Side-chain changes in a minibinder designed against an IclR family regulator

The target was a DNA-binding IclR family transcriptional regulator from Actinomycetes.

Target sequence: MGAAPRTEQAGQAELEPTGDRDSRRGGAAEGDPGVTAPSPAAYRAGLLLELLARRSEPLLLTALAAELGLAKSSVLNLLVSLEASGMVRRTPGGWVLGYKVLELSRAALTSTEVVGEFHRATTASRELVGETVVLAVLDGADVVYVARHDGQQPARYVNEIGTRNPAVVTALGRAMLAGLSDDELERRLGDTEQLPVRTSRSLRTVEQLRSDLDAVRERGYSIDDEQGVPGIRCFGVPVGSPGSPTAVSVSFVADRLTPELETSIVAGLTRLAARLRRAEPS

Starting binder sequence: MLFNFLRQIANYSLEELKEELKQVKKDKERWEKDKKEVLKEYKENAKNNEKLQRYFRDFERFSRGMDRDFEFMIRVLEEEIREAEREERRRRRR

Computed backbone of the complex, before any changes:
Amino acid sequence: MGAAPRTEQAGQAELEPTGDRDSRRGGAAEGDPGVTAPSPAAYRAGLLLELLARRSEPLLLTALAAELGLAKSSVLNLLVSLEASGMVRRTPGGWVLGYKVLELSRAALTSTEVVGEFHRATTASRELVGETVVLAVLDGADVVYVARHDGQQPARYVNEIGTRNPAVVTALGRAMLAGLSDDELERRLGDTEQLPVRTSRSLRTVEQLRSDLDAVRERGYSIDDEQGVPGIRCFGVPVGSPGSPTAVSVSFVADRLTPELETSIVAGLTRLAARLRRAEPS
Amino acid sequence: MLFNFLRQIANYSLEELKEELKQVKKDKERWEKDKKEVLKEYKENAKNNEKLQRYFRDFERFSRGMDRDFEFMIRVLEEEIREAEREERRRRRR
């Protein structure tokens, strides 16, 4: 039964012995991920999966090691472990995400009644049915897009479900950040005064952000005035409780803006948010 | 990313296609100015600051995506306009 020794040798040889950590003298290659998590390998596996998710083509072991700043033997151990669980798979061109990721993503998305109500409510809304409406959660300092309704109004730039952006550059994120205490906001933003930037209109500093969040709290909704993408304006309204921040938004081509459109969209989003709050599990 | 864009323009008239192309080109010019400004800002401020270096790398990825998307939208609109103009000429010859 040595009919396929090359396949077994290739996979097992890279898994086993050369990783005797001779390349650990290149421990400098590990310097970038200042790992404070209780399990550094688990943390690094997450970074590896994220890297594969961001690339459109398979990646070779050498490319993964270079990008992660890790020894090849360490990355190989991660890959073999992740392959065993189905989280990555090997192709002739290199490594890609495995199909287990689809199973996990479906479970994460279908576990909330809020998503179902989002679709029902937007379809029934006179104000929103024609618009591009998004539901997102706050995860750390980022928004993660979990549902989208595509109306008939033009929308050149839409956020794909399962992707993320910095919360501070989005109406969704600022709607959710406005509901946080100062301490929680600081924990999410970290120890820097400067913010991630996307356009010339993006907020630059935490002080500017705090002023914007004050305006969001006073006004009752957030405004993204081409701060995430040129030519696109958004309004956002928070939905969930502080322990599970969620928000809804409408994105539209900036030239469409009128006071009547703003009033209509905000009224629709406010009603949508109220329906979603009632749909949350107690 | 651009699936909704293709769906949105599928029913555009020739006039609507031309207007969209004009607007996309205007937004692309604005993006190019913003990109230059933001890149300069990161290059000046991210030295010796690891968090800003991470933001800079994220911005570079975002920038490549934006550049790609603008190029795609313009090429698709130009192709759709050419096709619509050919169809208009065929109808006039009948």

All structures and rankings described here were computed, and no affinity was measured.

1. Changing Q to K at position 23, in the binder's second helix, left predicted affinity about level with that of the starting design, which remained the incumbent. The glutamine had only grazed the target's R156 and D255, and the lysine made no lasting contact. Although a positive side chain could in principle pair with D255, no such salt bridge appeared.

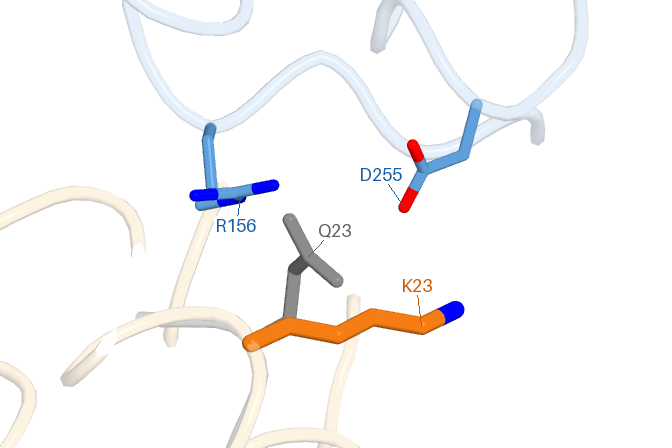
Q to K at position 23 is shown near target R156 and D255, with the old side chain in gray, the new one in orange and target residues in blue. Each close-up shows one of several predicted models, with close polar atoms joined by dashes; the discussion ignores those that don't recur across predictions.

2. A candidate with N to L at position 45, further along the second helix, was predicted to bind worse than the incumbent. The asparagine had brushed target Q194, whereas the leucine packed against it. Binder Y42 also gained a hydrogen bond to the backbone of target L195, binder D58 formed a salt bridge with target R198, and binder R61 no longer sat close to the like charge of target R54. These apparently helpful differences did not explain the result. One possibility was that a nonpolar side chain suited the surroundings of the Q194 amide poorly.

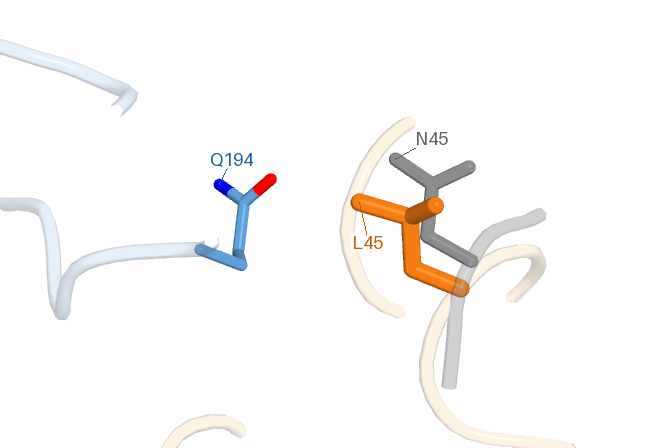
N to L at position 45 is shown with target Q194.

3. With E to K at position 20, also in the second helix, predicted affinity was lower, and the change was not kept. The glutamate had formed a salt bridge with target R156, while the lysine found no steady partner. Binder M1 lost its backbone hydrogen bond to target E160, and binder F70 and M73 ceased to pack against target Y157. Reversing the charge probably removed an attraction that also helped to seat the neighboring part of the interface.

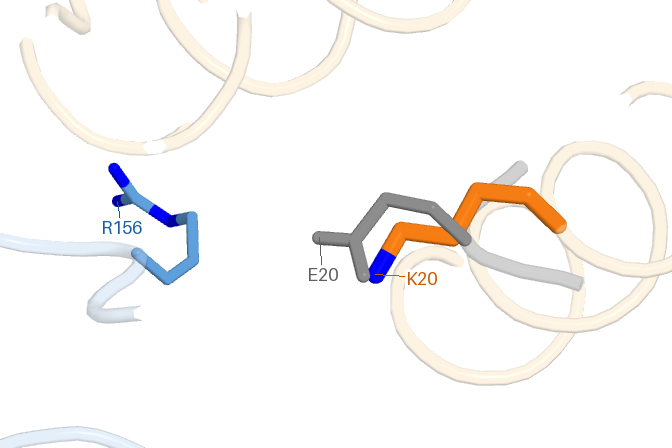
E to K at position 20 is shown with target R156.

4. The change of R to E at position 61, in the third helix, ranked about the same as the incumbent and was set aside. The arginine had lain against target R54, bringing like charges together. The glutamate removed that repulsion but scarcely reached R54, while binder M66 gained packing with target Y157. The electrostatic relief may have been offset by the lost contact with R54, or both may have mattered little.

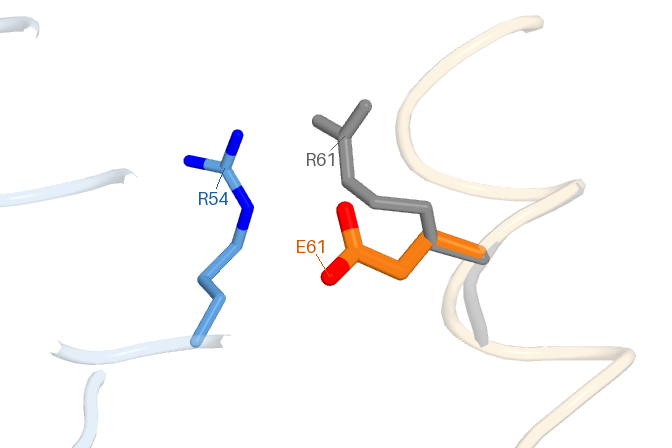
R to E at position 61 is shown beside target R54.

5. The candidate carrying D to Y at position 27, in the second helix, came out ahead in the prediction and became the incumbent. The aspartate had made a salt bridge with target R156. The tyrosine instead rested against the target's P230 and G231 and formed a hydrogen bond with its D255. Aromatic rings fit well against proline and the exposed backbone of glycine, and tyrosine's hydroxyl can also donate to a carboxylate. This combination apparently outweighed the loss of both the salt bridge and binder M73's packing against R156.

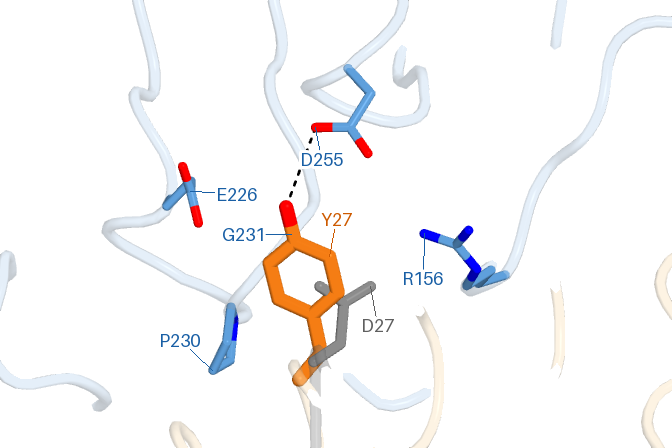
D to Y at position 27 is shown among target R156, E226, P230, G231 and D255.

6. Made on the incumbent containing Y27, R to P at position 92 had no appreciable effect on predicted binding and was not retained. Neither residue held a contact with the target, although binder R30 was no longer close to the like charge of target R201. Proline usually disrupts a helix, but so near the end of the chain any fraying was probably remote from the interface.

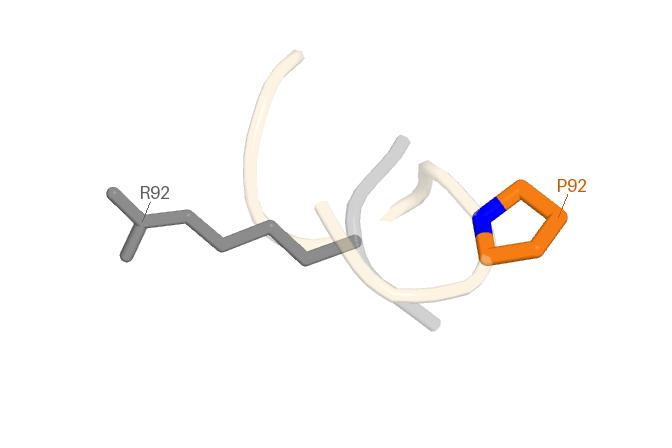
R to P at position 92 is shown with the old binder laid onto the new pose and no target residue near enough to draw.

7. Changing N to R at position 11, in the loop after the first helix, gave a predicted affinity similar to the incumbent's, so the incumbent stood. The asparagine had no persistent target contact, and the longer arginine only just reached target Q152. Binder M73 regained its packing against target R156, but neither addition seemed substantial enough to move the ranking.

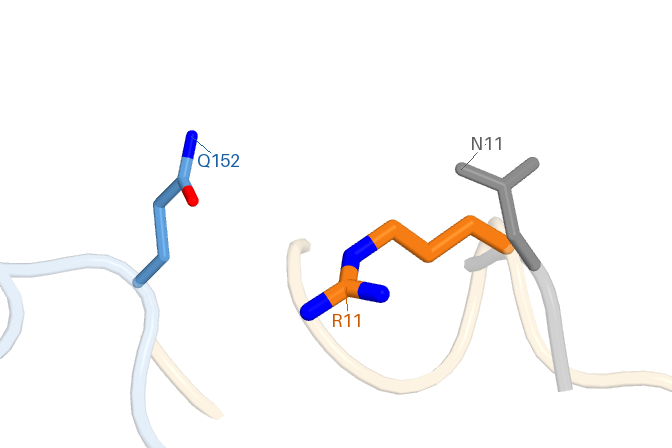
N to R at position 11 is shown with target Q152.

8. A candidate with Y to P at position 42, in the second helix, was predicted to bind far more weakly and was discarded. The tyrosine had formed a hydrogen bond to the backbone of target V197, and the proline kept no contact with the target. Proline also lacks the amide hydrogen needed for regular helical bonding. The large penalty could therefore have reflected the lost contact, strain in a helix that carried much of the interface, or both.

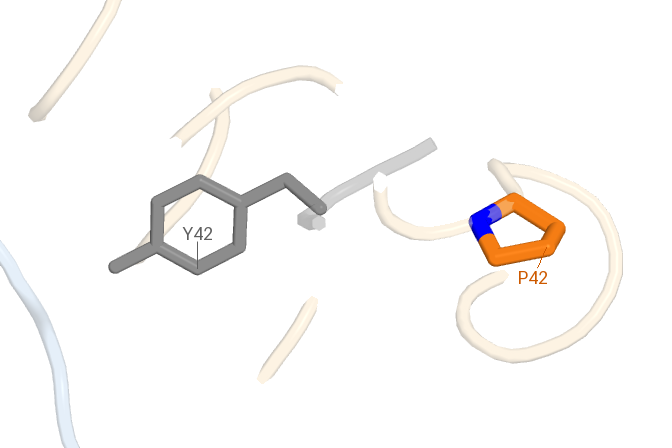
Y to P at position 42 is shown with the old binder superimposed on the new pose and no target residue within drawing distance.

9. With D to H at position 34, in the middle of the second helix, the candidate ranked far lower than the incumbent and was dropped. The aspartate had packed against target T199 and S200, with hydrogen bonds to both the backbone and the side chain of S200. The histidine preserved these interactions and also reached target R201 and P230, but the binder shifted on the target. Binder K26 gained a salt bridge with target D255 and binder E37 engaged S200, while packing was lost between binder Q8 and target P154 and between binder Y27 and P230. The contacts alone did not account for so large a fall. A small, negative side chain plausibly fitted this loop in a way that a bulkier, mostly neutral ring could not.

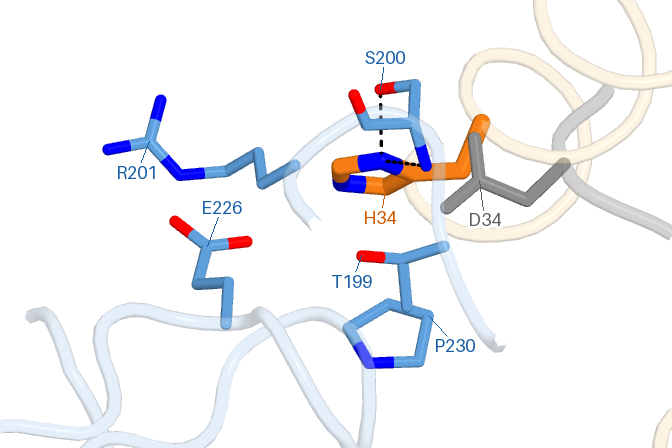
D to H at position 34 is shown among target T199, S200, R201, E226 and P230.

10. The change of F to Y at position 5, in the first helix, gave a higher predicted affinity and was carried forward with Y27 in a new incumbent. In the previous incumbent the phenylalanine had no stable target contact, and the tyrosine only lightly touched target P154 and A155. The larger difference lay a helical turn away, where binder Q8 gained hydrogen bonds to the backbone of target G151 and Q153 and packed against Q153. The added hydroxyl may thus have acted indirectly, settling the first helix against this target loop.

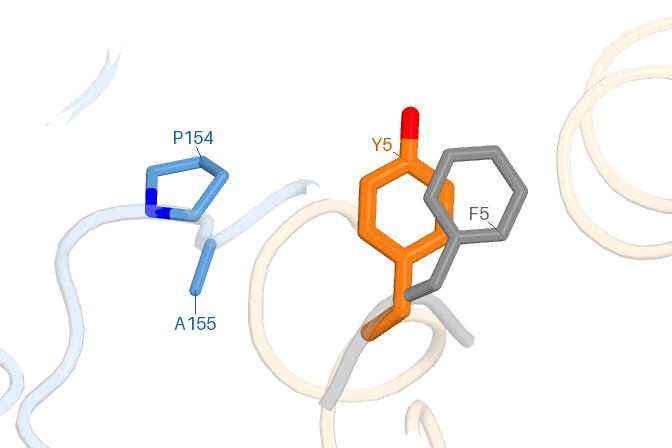
F to Y at position 5 is shown with target P154 and A155.

11. The change of N to R at position 11, now made in the presence of Y5, came out level in the prediction and was not adopted. Neither side chain engaged the target steadily, although binder R61 gained packing against target R54. The similar result in both backgrounds suggested that this loop position contributed little.

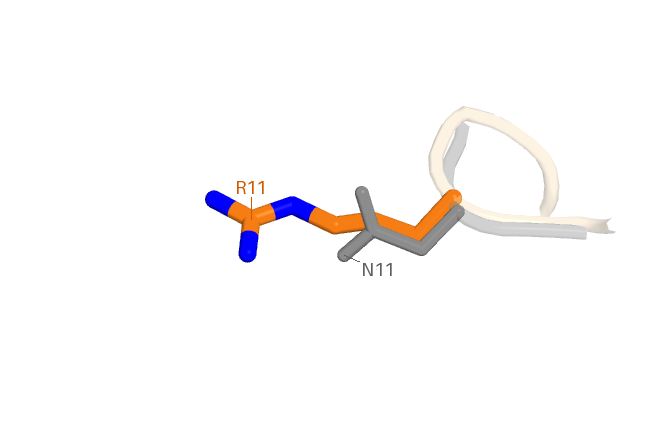
N to R at position 11 is shown with no target residue close enough to be drawn.

12. A candidate with R to K at position 30, in the second helix, was predicted to bind about as well as the incumbent and did not replace it. The arginine had formed a salt bridge with target E226 while lying near the positive charge of target R201. The lysine kept the bridge, avoided R201 and packed against target P230. Either basic residue seemed able to supply the pairing with E226.

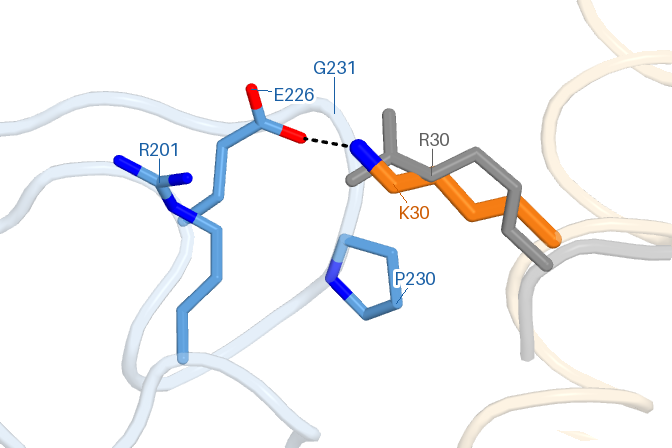
R to K at position 30 is shown among target R201, E226, P230 and G231.

13. Changing L to G at position 2, in the binder's N-terminal loop, left the ranking essentially unchanged and the incumbent in place. The leucine had packed against target R156 and Y157, and glycine, lacking a side chain, gave up that contact. The absence of a penalty suggested that packing from this potentially mobile terminus was worth little.

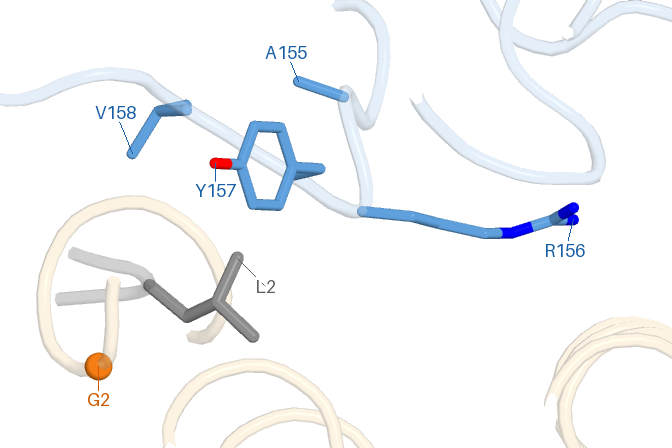
L to G at position 2 is shown with target A155, R156, Y157 and V158.

14. With E to G at position 41, in the second helix, predicted affinity stayed about the same, and the change was not kept. The glutamate's salt bridge with target R204 disappeared without replacement. Water competes strongly for charged groups, which may explain why this pair was dispensable.

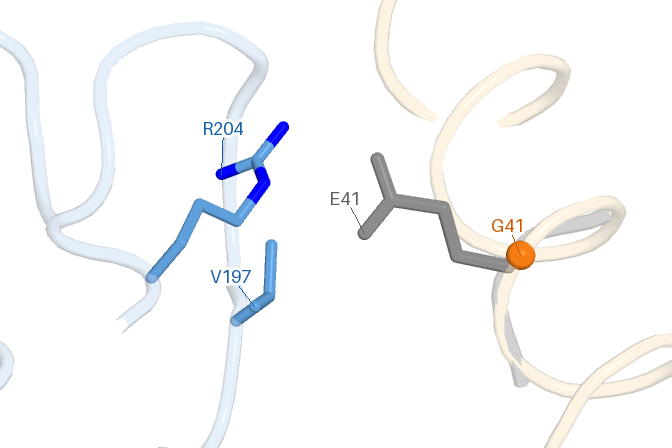
E to G at position 41 is shown with target V197 and R204.

15. The candidate carrying N to K at position 45 ranked alongside the incumbent, which was retained. The lysine turned the asparagine's glancing contact with target Q194 into a hydrogen bond, the binder's pose moved, and binder Y42 gained packing against target V197. These additions brought no predicted advantage. Taken with the lower ranking of leucine, albeit in an earlier background, the result was consistent with a preference for polar residues here.

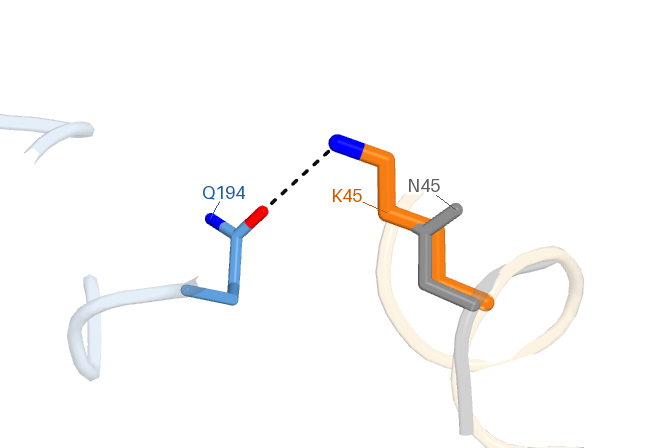
N to K at position 45 is shown beside target Q194.

The best design overall was candidate 10, which combined D to Y at position 27 with F to Y at position 5. It was predicted to bind more tightly than the starting design, and its interface was modelled with confidence.

Final binder sequence: MLFNYLRQIANYSLEELKEELKQVKKYKERWEKDKKEVLKEYKENAKNNEKLQRYFRDFERFSRGMDRDFEFMIRVLEEEIREAEREERRRRRR

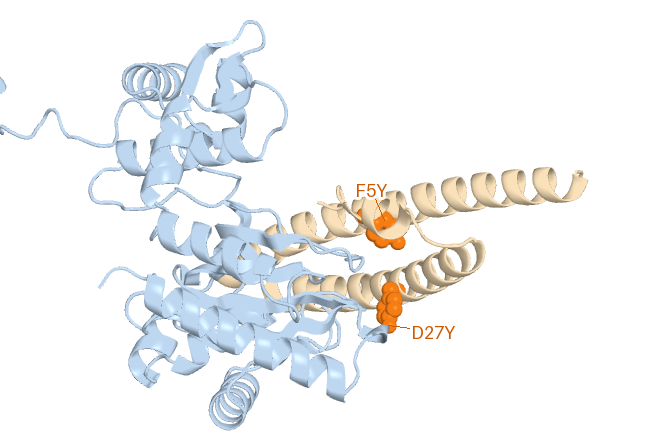
The final complex is shown with the target in pale blue, the binder in pale orange and the side chains changed from the start, Y5 and Y27, as orange spheres.

Against this target, the predictions favored an interface carried largely by the binder's second helix. They preferred an acidic residue at position 20 facing target R156, and a tyrosine at 27 spanning target P230, G231 and D255. They also favored a compact aspartate at 34 bonded to target S200, and a tyrosine at 42 reaching the backbone of target V197, although each was compared with only one alternative. In the first helix, tyrosine was preferred at 5, accompanied by hydrogen bonds from binder Q8 to the target loop around Q153. In the third helix, binder Y55, F59, F62 and M66 supplied aromatic and nonpolar packing across target L195, P196, R198, Y157 and V229, but their importance was not tested.

The predictions tolerated lysine in place of arginine at binder position 30, and were largely indifferent to the changes tried at 2, 11, 23, 41, 61 and 92. They disfavored a positive charge at 20 and a nonpolar leucine at 45, and most strongly a bulkier histidine at 34 or a proline at 42.